# Nanobody design against a Bacillota PqqD family protein

A phenylalanine on one of the target's helices was the only aromatic residue in this binding site, where helices met a stretch of strand. The target was a PqqD family protein from Bacillota, possibly a single domain of it, and the binder was a 117-residue nanobody. All structures and outcomes here are computed predictions, and none came from an assay.

Target sequence: MRLIEDHILRRVHGNVVLVPLSDNETDFKGMIVLNHSGEFVCRMLQQDTNRERLIEGLALEYEMKPEQVAADLDAFLSELDACHILIR

Starting nanobody: QVQLAESGGGLVQPGGSLRLSCSASGGIDGLNRMGWYRQAPGKQRELVASIDLYGGGATNYADSVKGRFTISRDNVEKRVYLEMNNLKPEDTAVYYCNANTRFVSYWGQGTQVTVSS

Computed backbone of the complex, before any changes:
């Protein structure tokens, strides 16, 4: 799975947002505003990866147990999928 | 997707009080913290108050509002309130509800608070 190439990570006012390349905007409407661990996941998704690698990466980077992150990650991946920006 | 709806803004005299409310809807199961930010014209958005949605509900306040503002939550309804007392002209701003999951930060459209005679 990976992010569709039409979307990039941008830093806006100290936040990281996931936005379309079709040159949208300075306001946050219709953008996904990411915290630090959301940015980490989205940077991994710039290449083909899988759920297990994402969980392992988060657990290692943030010193979290895999079970603590799994449900939250699944919800986040489902949100990306519903926005049609995730390639399975 | 989480949607946030703010209410309770308005015009009030110095020394007055207002109560802001924010409700979260949609995919709210992953929310772990809610709070309020404000932005005055020409300034950057700043934290006013936040409250954890887990445990005992740990709170955090900006120094400029401590003792005057109180954040509270309804964790069942995923709703937060900001009680603003002893309001000053410096509190004039657009107040934004903020809600966070582990990965994503959600923002409301904002409600205007104006403190003026």
């Amino acid at each position: 799975m990976r992010l569709i190439e039409d979307h990039i990570l941008r830093r806006v006012h100290g936040n990281v947002v996931l936005v379309p390349l079709s040159d949208n905007e300075t306001d946050f409407k219709g953008m996904i505003v990411l915290n630090h661990s959301g940015e980490f996941v989205c940077r991994m998704l710039q290449q083909d990866t899988n759920r297990e690698r994402l969980i392992e990466g988060l657990a290692l980077e943030y010193e979290m147990k895999p079970e603590q992150v799994a449900a939250d990650l699944d919800a986040f991946l489902s949100e990306l999928d519903a926005c049609h920006i995730l390639i399975r | 997707q989480v949607q946030l709806a703010e209410s309770g803004g308005g015009l009030v005299q110095p020394g007055g009080s207002l109560r802001l409310s924010c409700s979260a809807s949609g995919g709210i199961d992953g929310l772990n913290r809610m709070g309020w930010y404000r932005q005055a014209p020409g300034k950057q958005r700043e934290l006013v108050a936040s409250i954890d949605l887990y445990g005992g509900g740990a709170t955090n306040y900006a120094d400029s509002v401590k003792g005057r503002f109180t954040i509270s939550r309804d964790n069942v309804e995923k709703r937060v309130y900001l009680e603003m007392n002893n309001l000053k002209p410096e509190d004039t701003a657009v107040y934004y509800c903020n809600a966070n999951t582990r990965f994503v930060s959600y923002w409301g459209q904002g409600t205007q608070v104006t403190v003026s005679s």

Numbering runs sequentially along each chain, with no antibody scheme. The starting nanobody reached the target through its CDR3 loop, from Thr101 to Tyr106. In each round, a script made replacements in the reference, the best nanobody so far, and the variant was compared with it.

## Round 1

Four CDR3 replacements came together: threonine 101 to alanine, arginine 102 to tyrosine, phenylalanine 103 to leucine and serine 105 to asparagine. The first three had made backbone hydrogen bonds to target Asn35, and Ser105 to target Val33. Arg102 had also formed a salt bridge with target Asp72, while the Phe103 ring lay among the target's helices.

By the model, the variant was far less likely to bind, and the reference stayed. No reliable pose emerged, and the loss could not be assigned to one replacement.

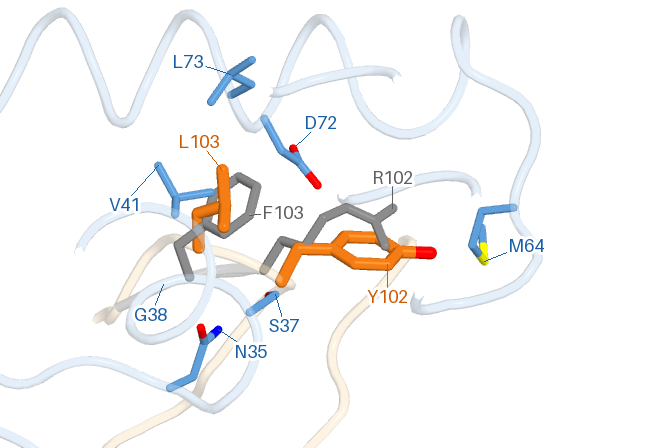
Phenylalanine 103 to leucine and arginine 102 to tyrosine near target Asn35, Val41 and Asp72, with old side chains gray, new ones orange and target residues blue. Throughout, dashed lines are the polar contacts of just the one model drawn; a bond that most other predictions lack is treated as absent in the text.

## Round 2

The only replacement was valine 104 to serine. This CDR3 valine had rested against target Ile32 and Phe76.

The modelled interaction got weaker, so the serine was dropped. The variant could not be placed with confidence. Serine is small and polar, and probably offered too little carbon surface to these hydrophobic neighbours.

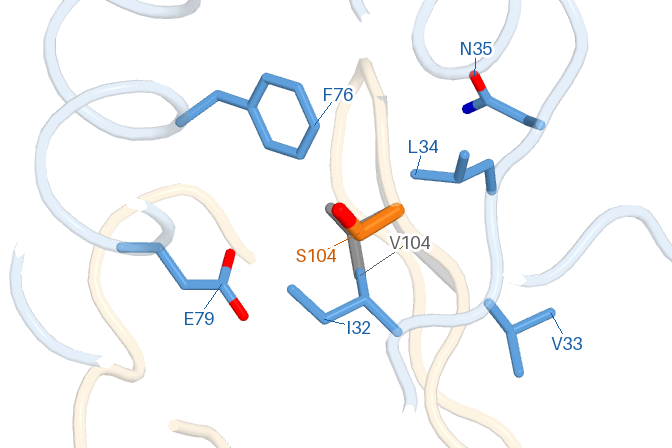
Valine 104 to serine beside target Ile32 and Phe76.

## Round 3

This round changed glycine 30 to arginine in CDR1, and asparagine 100 to glutamate, valine 104 to isoleucine and serine 105 to leucine in CDR3. Gly30 and Asn100 had made no lasting target contact. Val104 had touched target Ile32 and Phe76, and Ser105 had paired its backbone with target Val33.

The variant was more likely to bind, by the model, and became the reference. Arg30 lay against target Ala71 and Ala75 and formed a salt bridge with Asp72, while Glu100 hydrogen-bonded to target Asn35. Ile104 kept valine's partners. Leu105 preserved the backbone pairing and extended its contact to target Leu34 and Asn35. The binder's Tyr106 lost a hydrogen bond to target Glu79. A broader interface plausibly outweighed that loss, though no single replacement could take the credit.

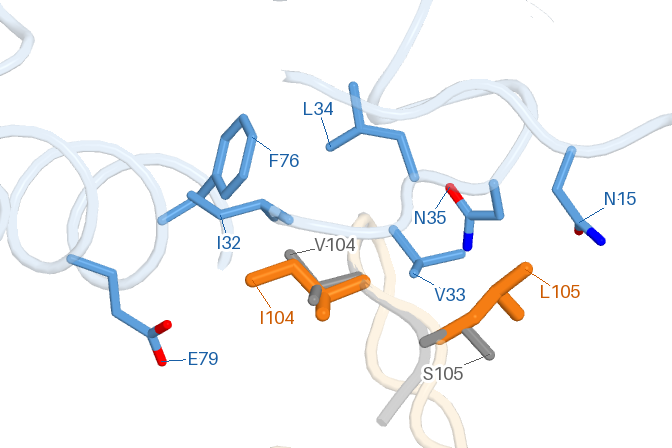
Valine 104 to isoleucine and serine 105 to leucine along target Ile32 to Asn35, with Phe76 nearby.

## Round 4

The replacements were arginine 30 to threonine, phenylalanine 103 to glycine and isoleucine 104 to asparagine. Arg30 had paired with target Asp72, and both Phe103 and Ile104 had leaned on target Phe76.

The modelled interaction got much weaker, and the reference was unchanged. There was no dependable pose. Removing a ring, a salt bridge and a hydrophobic contact at once may have left too little to hold the loop.

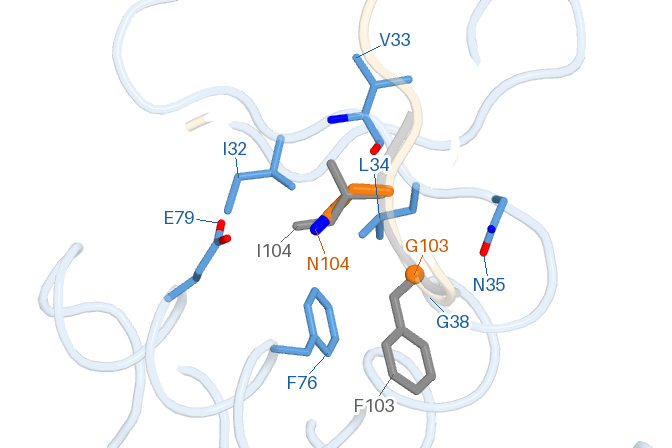
Phenylalanine 103 to glycine and isoleucine 104 to asparagine, laid onto the earlier design's pose near target Ile32, Gly38 and Phe76.

## Round 5

Next came arginine 102 to glycine, phenylalanine 103 to tyrosine and leucine 105 to arginine. In the reference, Arg102 touched target Met64, Val69 and Asp72, Phe103 sat between the helices, and Leu105 covered target Val33 to Asn35.

Binding became far less likely in the model, and all three were discarded. With no trustworthy pose, the cause stayed open. Tyrosine's hydroxyl may have lacked room or a partner, but the other replacements could also have been responsible.

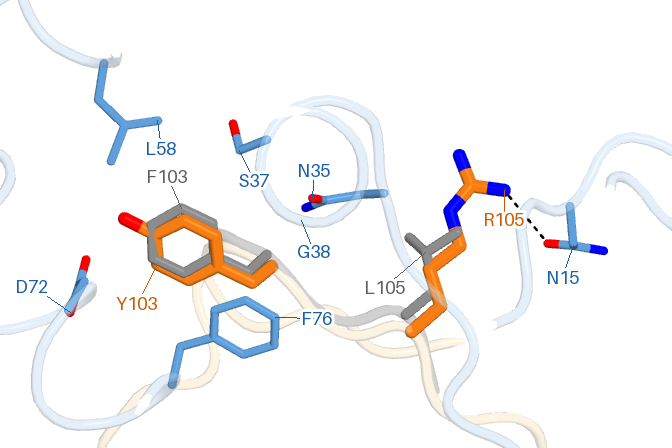
Phenylalanine 103 to tyrosine and leucine 105 to arginine near target Asn15, Leu58 and Phe76.

## Round 6

Phenylalanine 103 to threonine was tried alone. The ring had occupied a pocket lined by target Ser37, Gly38, Val41, Leu58, Asp72, Leu73 and Phe76.

This one replacement made the modelled interaction far weaker and was rejected. No convincing pose remained. Threonine can offer the same backbone hydrogen bonding, so the likely problem was its short side chain, which would leave a largely hydrophobic pocket unfilled.

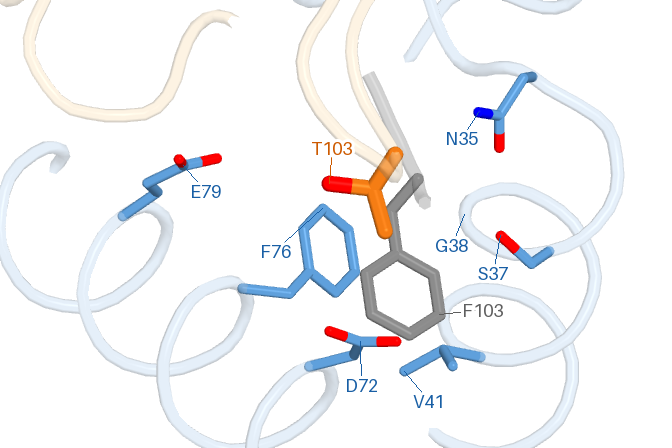
Phenylalanine 103 to threonine near target Gly38, Val41 and Phe76.

## Round 7

Here the replacement was isoleucine 104 to threonine. Ile104 had touched target Ile32 and Phe76.

By the model, the variant was about as likely to bind as the reference, which was retained. Thr104 still met target Phe76 but no longer Ile32. Threonine shares the branched shape of valine and isoleucine and has a methyl group that serine lacks, which may explain why it was tolerated where serine was not.

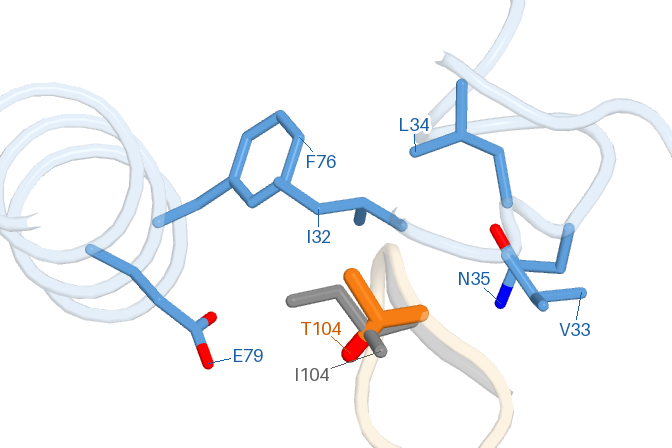
Isoleucine 104 to threonine beside target Ile32 and Phe76.

## Round 8

The variant carried just phenylalanine 103 to serine, at the residue that had contacted target Val41, Leu58 and Leu73.

The model made it much less likely to bind, and Phe103 stayed. No pose was well supported. A small hydroxyl-bearing side chain presumably could not replace the ring's broad nonpolar surface.

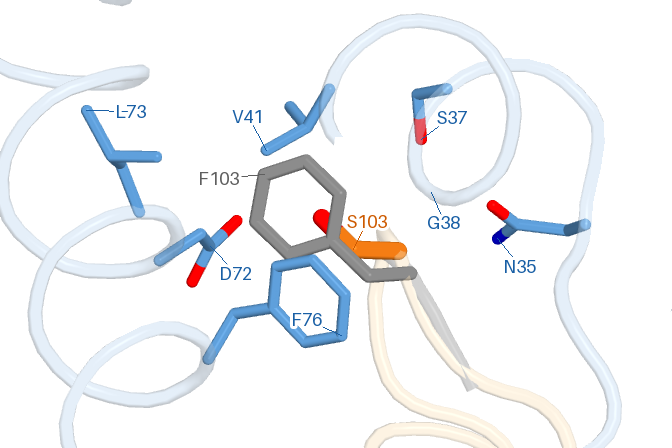
Phenylalanine 103 to serine near target Val41, Leu73 and Phe76.

## Round 9

Another single replacement was phenylalanine 103 to asparagine. The old ring had lain against target Gly38, Leu73 and Phe76.

A much weaker modelled interaction left the reference in place. The pose was again uncertain. Asparagine's amide is flat, but it is smaller than a ring and needs hydrogen-bond partners, which the pocket's hydrocarbon side chains were unlikely to provide.

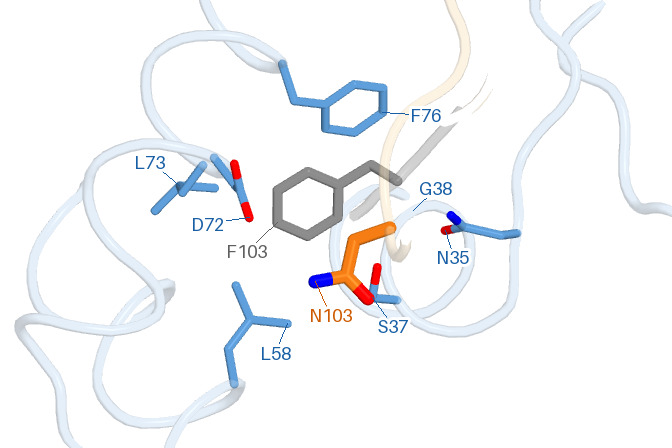
Phenylalanine 103 to asparagine near target Leu58, Leu73 and Phe76.

## Round 10

This variant combined arginine 30 to asparagine, phenylalanine 103 to tryptophan and leucine 105 to arginine. The old residues had supplied a salt bridge to target Asp72, the ring in the pocket and contact along target Val33 to Asn35, respectively.

It was far less likely to bind, by the model, and was set aside without a credible pose. Tryptophan may have been too large for the pocket, although its effect was not isolated.

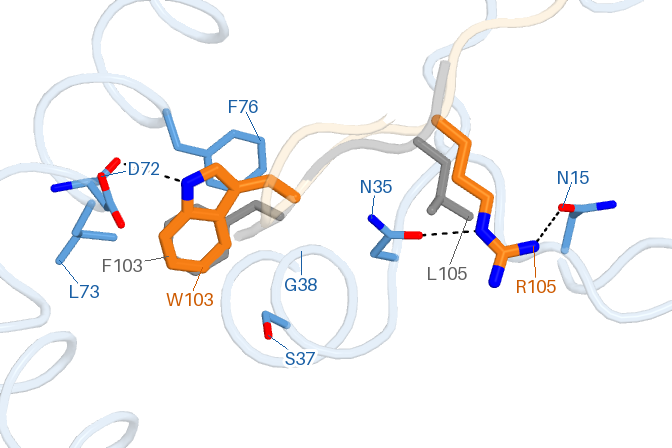
Phenylalanine 103 to tryptophan and leucine 105 to arginine near target Asn15, Asn35 and Phe76.

## Round 11

The replacements were arginine 30 to lysine, arginine 102 to asparagine and phenylalanine 103 to alanine. Both arginines had formed salt bridges with target Asp72, which Phe103 also touched.

The modelled interaction weakened greatly, and nothing was carried forward. No firm pose was found. Lysine conserved the charge at position 30, but alanine probably left the pocket nearly empty.

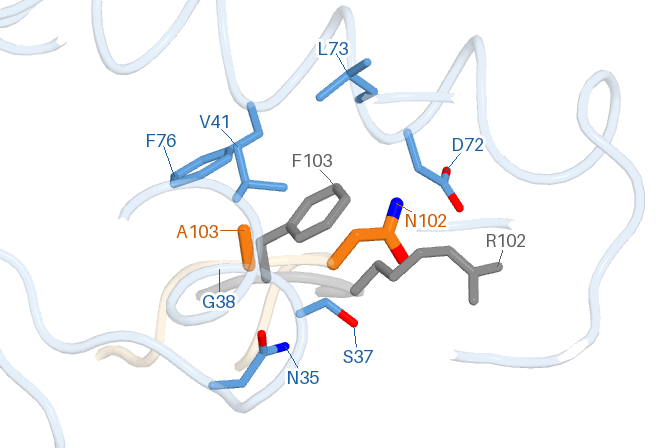
Phenylalanine 103 to alanine and arginine 102 to asparagine near target Asn35, Val41 and Asp72.

## Round 12

This round made arginine 30 to isoleucine, arginine 102 to proline, phenylalanine 103 to glutamine and isoleucine 104 to leucine. The arginines had shared target Asp72, and the other two had shared target Phe76.

The model judged binding far less likely, so the reference held. The variant had no reliable placement. Proline restricts the backbone and glutamine would bring a polar group into the pocket, and either might have contributed.

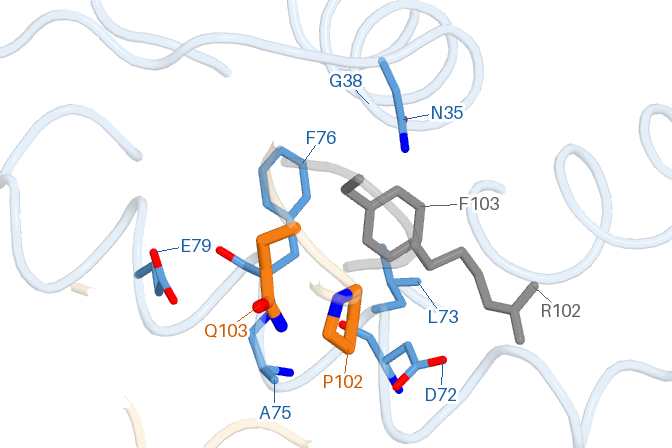
Phenylalanine 103 to glutamine and arginine 102 to proline, laid onto the earlier design's pose near target Asn35, Asp72 and Phe76.

## Round 13

Arginine 102 to threonine was combined with phenylalanine 103 to proline and leucine 105 to threonine. The backbones of Arg102 and Phe103 had hydrogen-bonded to target Asn35, and that of Leu105 to target Val33.

The result was a far weaker modelled interaction, and the variant was dropped. Its pose was unresolved. Proline lacks both an aromatic ring and a backbone NH, so it may have disturbed packing and hydrogen bonding together.

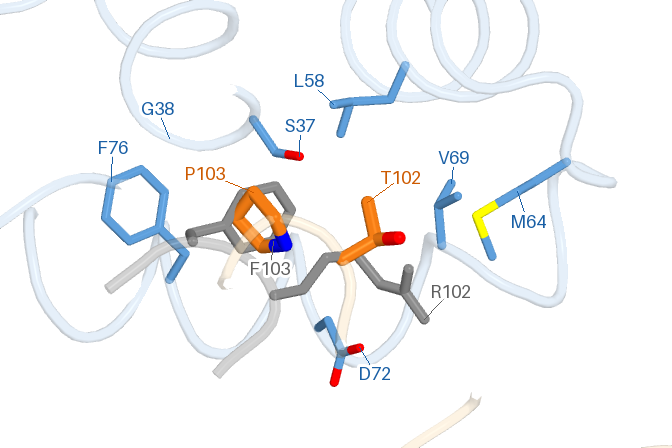
Phenylalanine 103 to proline and arginine 102 to threonine near target Leu58, Val69 and Asp72.

## Round 14

Arginine 102 to methionine was made alone. Arg102 had touched target Met64, Val69 and Asp72, with a salt bridge to Asp72 and a backbone hydrogen bond to Asn35.

The modelled interaction got stronger, and this variant became the reference. Met102 lay against target Val69 and Asp72, and its backbone bonded to both Asn35 and Ser37. The salt bridge and the Met64 contact were gone. A flexible, uncharged chain may have kept the useful packing without the cost of stripping water from a charged group.

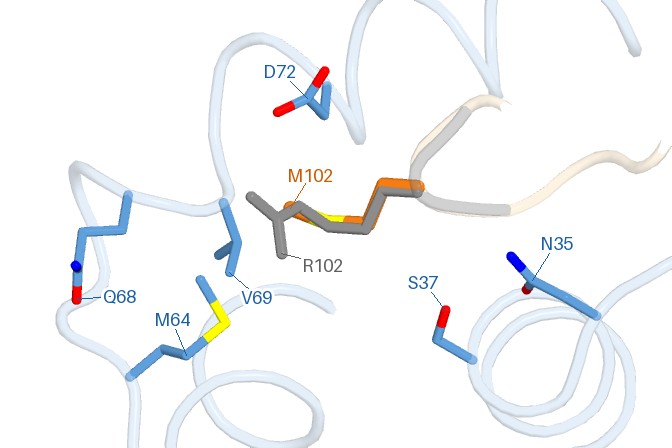
Arginine 102 to methionine near target Ser37, Met64, Val69 and Asp72.

## Round 15

The replacements were methionine 102 to leucine, phenylalanine 103 to valine and tyrosine 106 to lysine. Met102 had rested on target Val69 and Asp72, Phe103 had filled the pocket, and Tyr106 had only grazed target Glu79.

By the model, this variant was much less likely to bind, and it was not kept. It yielded no secure pose. Valine is hydrophobic but was perhaps too short for the pocket, though the three effects could not be separated.

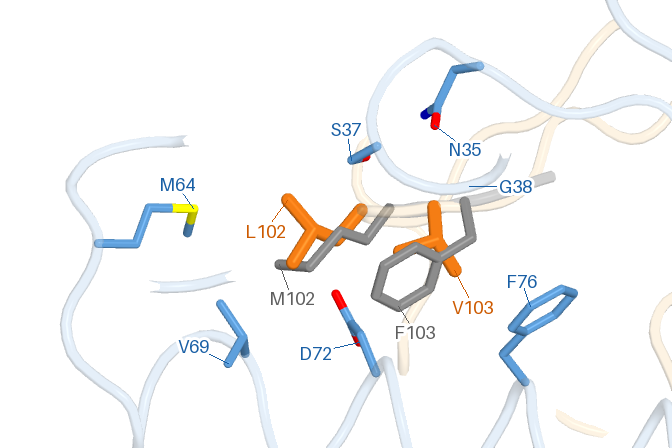
Phenylalanine 103 to valine and methionine 102 to leucine near target Val69, Asp72 and Phe76.

## Round 16

Asparagine 32 to tyrosine in CDR1 came with two reversions, methionine 102 to arginine and isoleucine 104 to valine. The binder's Asn32 had made no lasting target contact. Met102 had touched target Val69 and Asp72, and Ile104 target Ile32 and Phe76.

The modelled interaction got weaker, and the reference stood. Tyr32 found no steady partner, and Val104 kept isoleucine's neighbours. Arg102 regained its salt bridge and target Met64, but lost Val69 and the bond to Ser37. This agreed with round 14's preference for methionine, although the other replacements may have contributed.

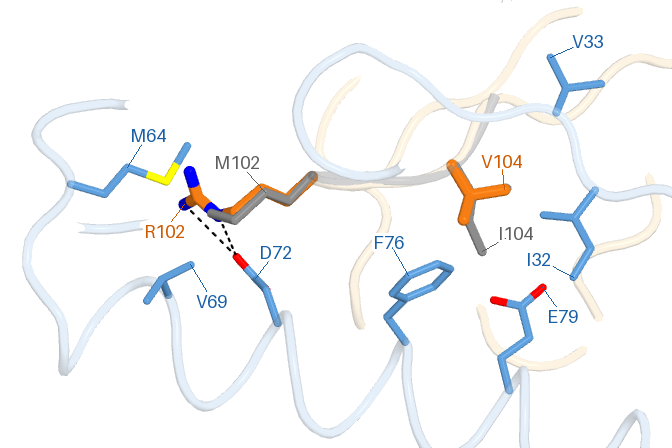
Methionine 102 to arginine and isoleucine 104 to valine near target Ile32, Met64, Asp72 and Phe76.

## Round 17

This round changed isoleucine 28 to valine and aspartate 29 to glycine in CDR1, and threonine 101 to aspartate in CDR3. Neither CDR1 residue had touched the target consistently, while the Thr101 backbone had bonded to target Asn35.

The variant was more likely to bind, by the model, and became the reference. Val28 settled against target Ala75, which Gly29 just brushed, and the binder's Arg30 lost contact with target Ala71. Asp101 kept the backbone bond. Glycine's flexibility, or removing a negative charge near an acidic helix, may have let CDR1 approach, but the contacts did not single out a cause.

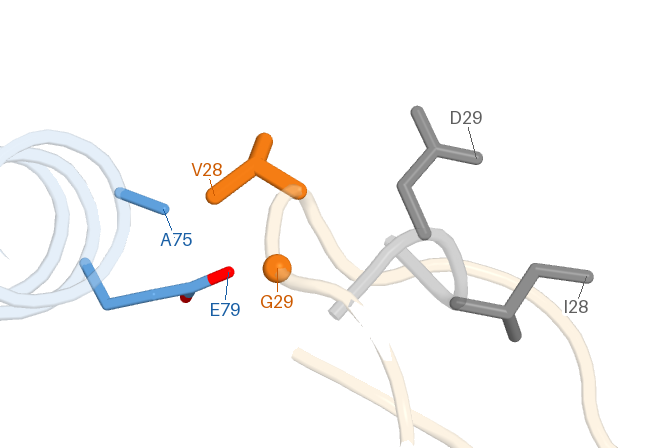
Isoleucine 28 to valine and aspartate 29 to glycine near target Ala75 and Glu79, with the old binder laid onto the new pose.

## The best design

The round 17 variant was the best overall, carrying the replacements from rounds 3, 14 and 17. By the model, it was far more likely to bind than the starting nanobody, and its interface was predicted with moderate confidence.

Final nanobody: QVQLAESGGGLVQPGGSLRLSCSASGGVGRLNRMGWYRQAPGKQRELVASIDLYGGGATNYADSVKGRFTISRDNVEKRVYLEMNNLKPEDTAVYYCNAEDMFILYWGQGTQVTVSS

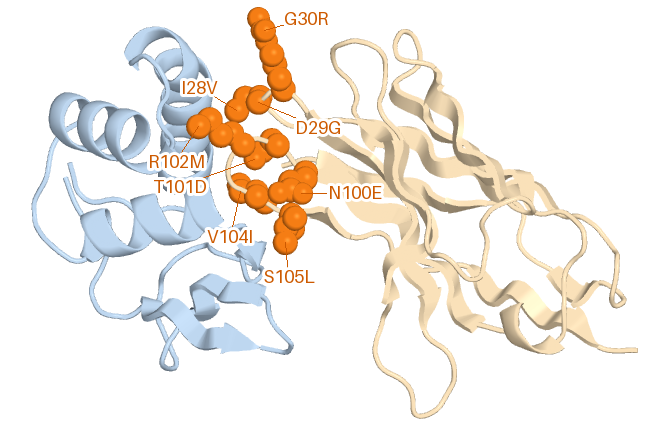
The final complex, with the target pale blue, the binder pale orange and side chains that differ from the start as orange spheres.

## What this target wants from a binder

The predictions favored phenylalanine at binder position 103, in the pocket bounded by target Gly38, Val41, Leu58, Leu73 and Phe76. Every variant without it was far less likely to bind, by the model. Threonine, serine and asparagine each had that effect alone, while other residues, including tyrosine and tryptophan, were tried only in combinations.

Beside it, the predictions preferred methionine to arginine at binder position 102, against target Val69 and Asp72. Position 104 suited a branched side chain against target Phe76, with isoleucine and threonine about equal. Leu105 covered the target's strand, though its benefit was never isolated. Backbone hydrogen bonds ran from binder positions 101 to 103 to target Asn35, and from 105 to target Val33.

At the edges, the binder's Glu100 bonded to target Asn35, Val28 touched target Ala75, and the Gln1 backbone bonded to target Glu79. Arg30 remained in the sequence but was not among the final contacts. Overall, the predictions favored keeping the ring and the backbone pairing, and avoiding small or polar residues at 103, serine at 104, and trading methionine at 102 for arginine's salt bridge.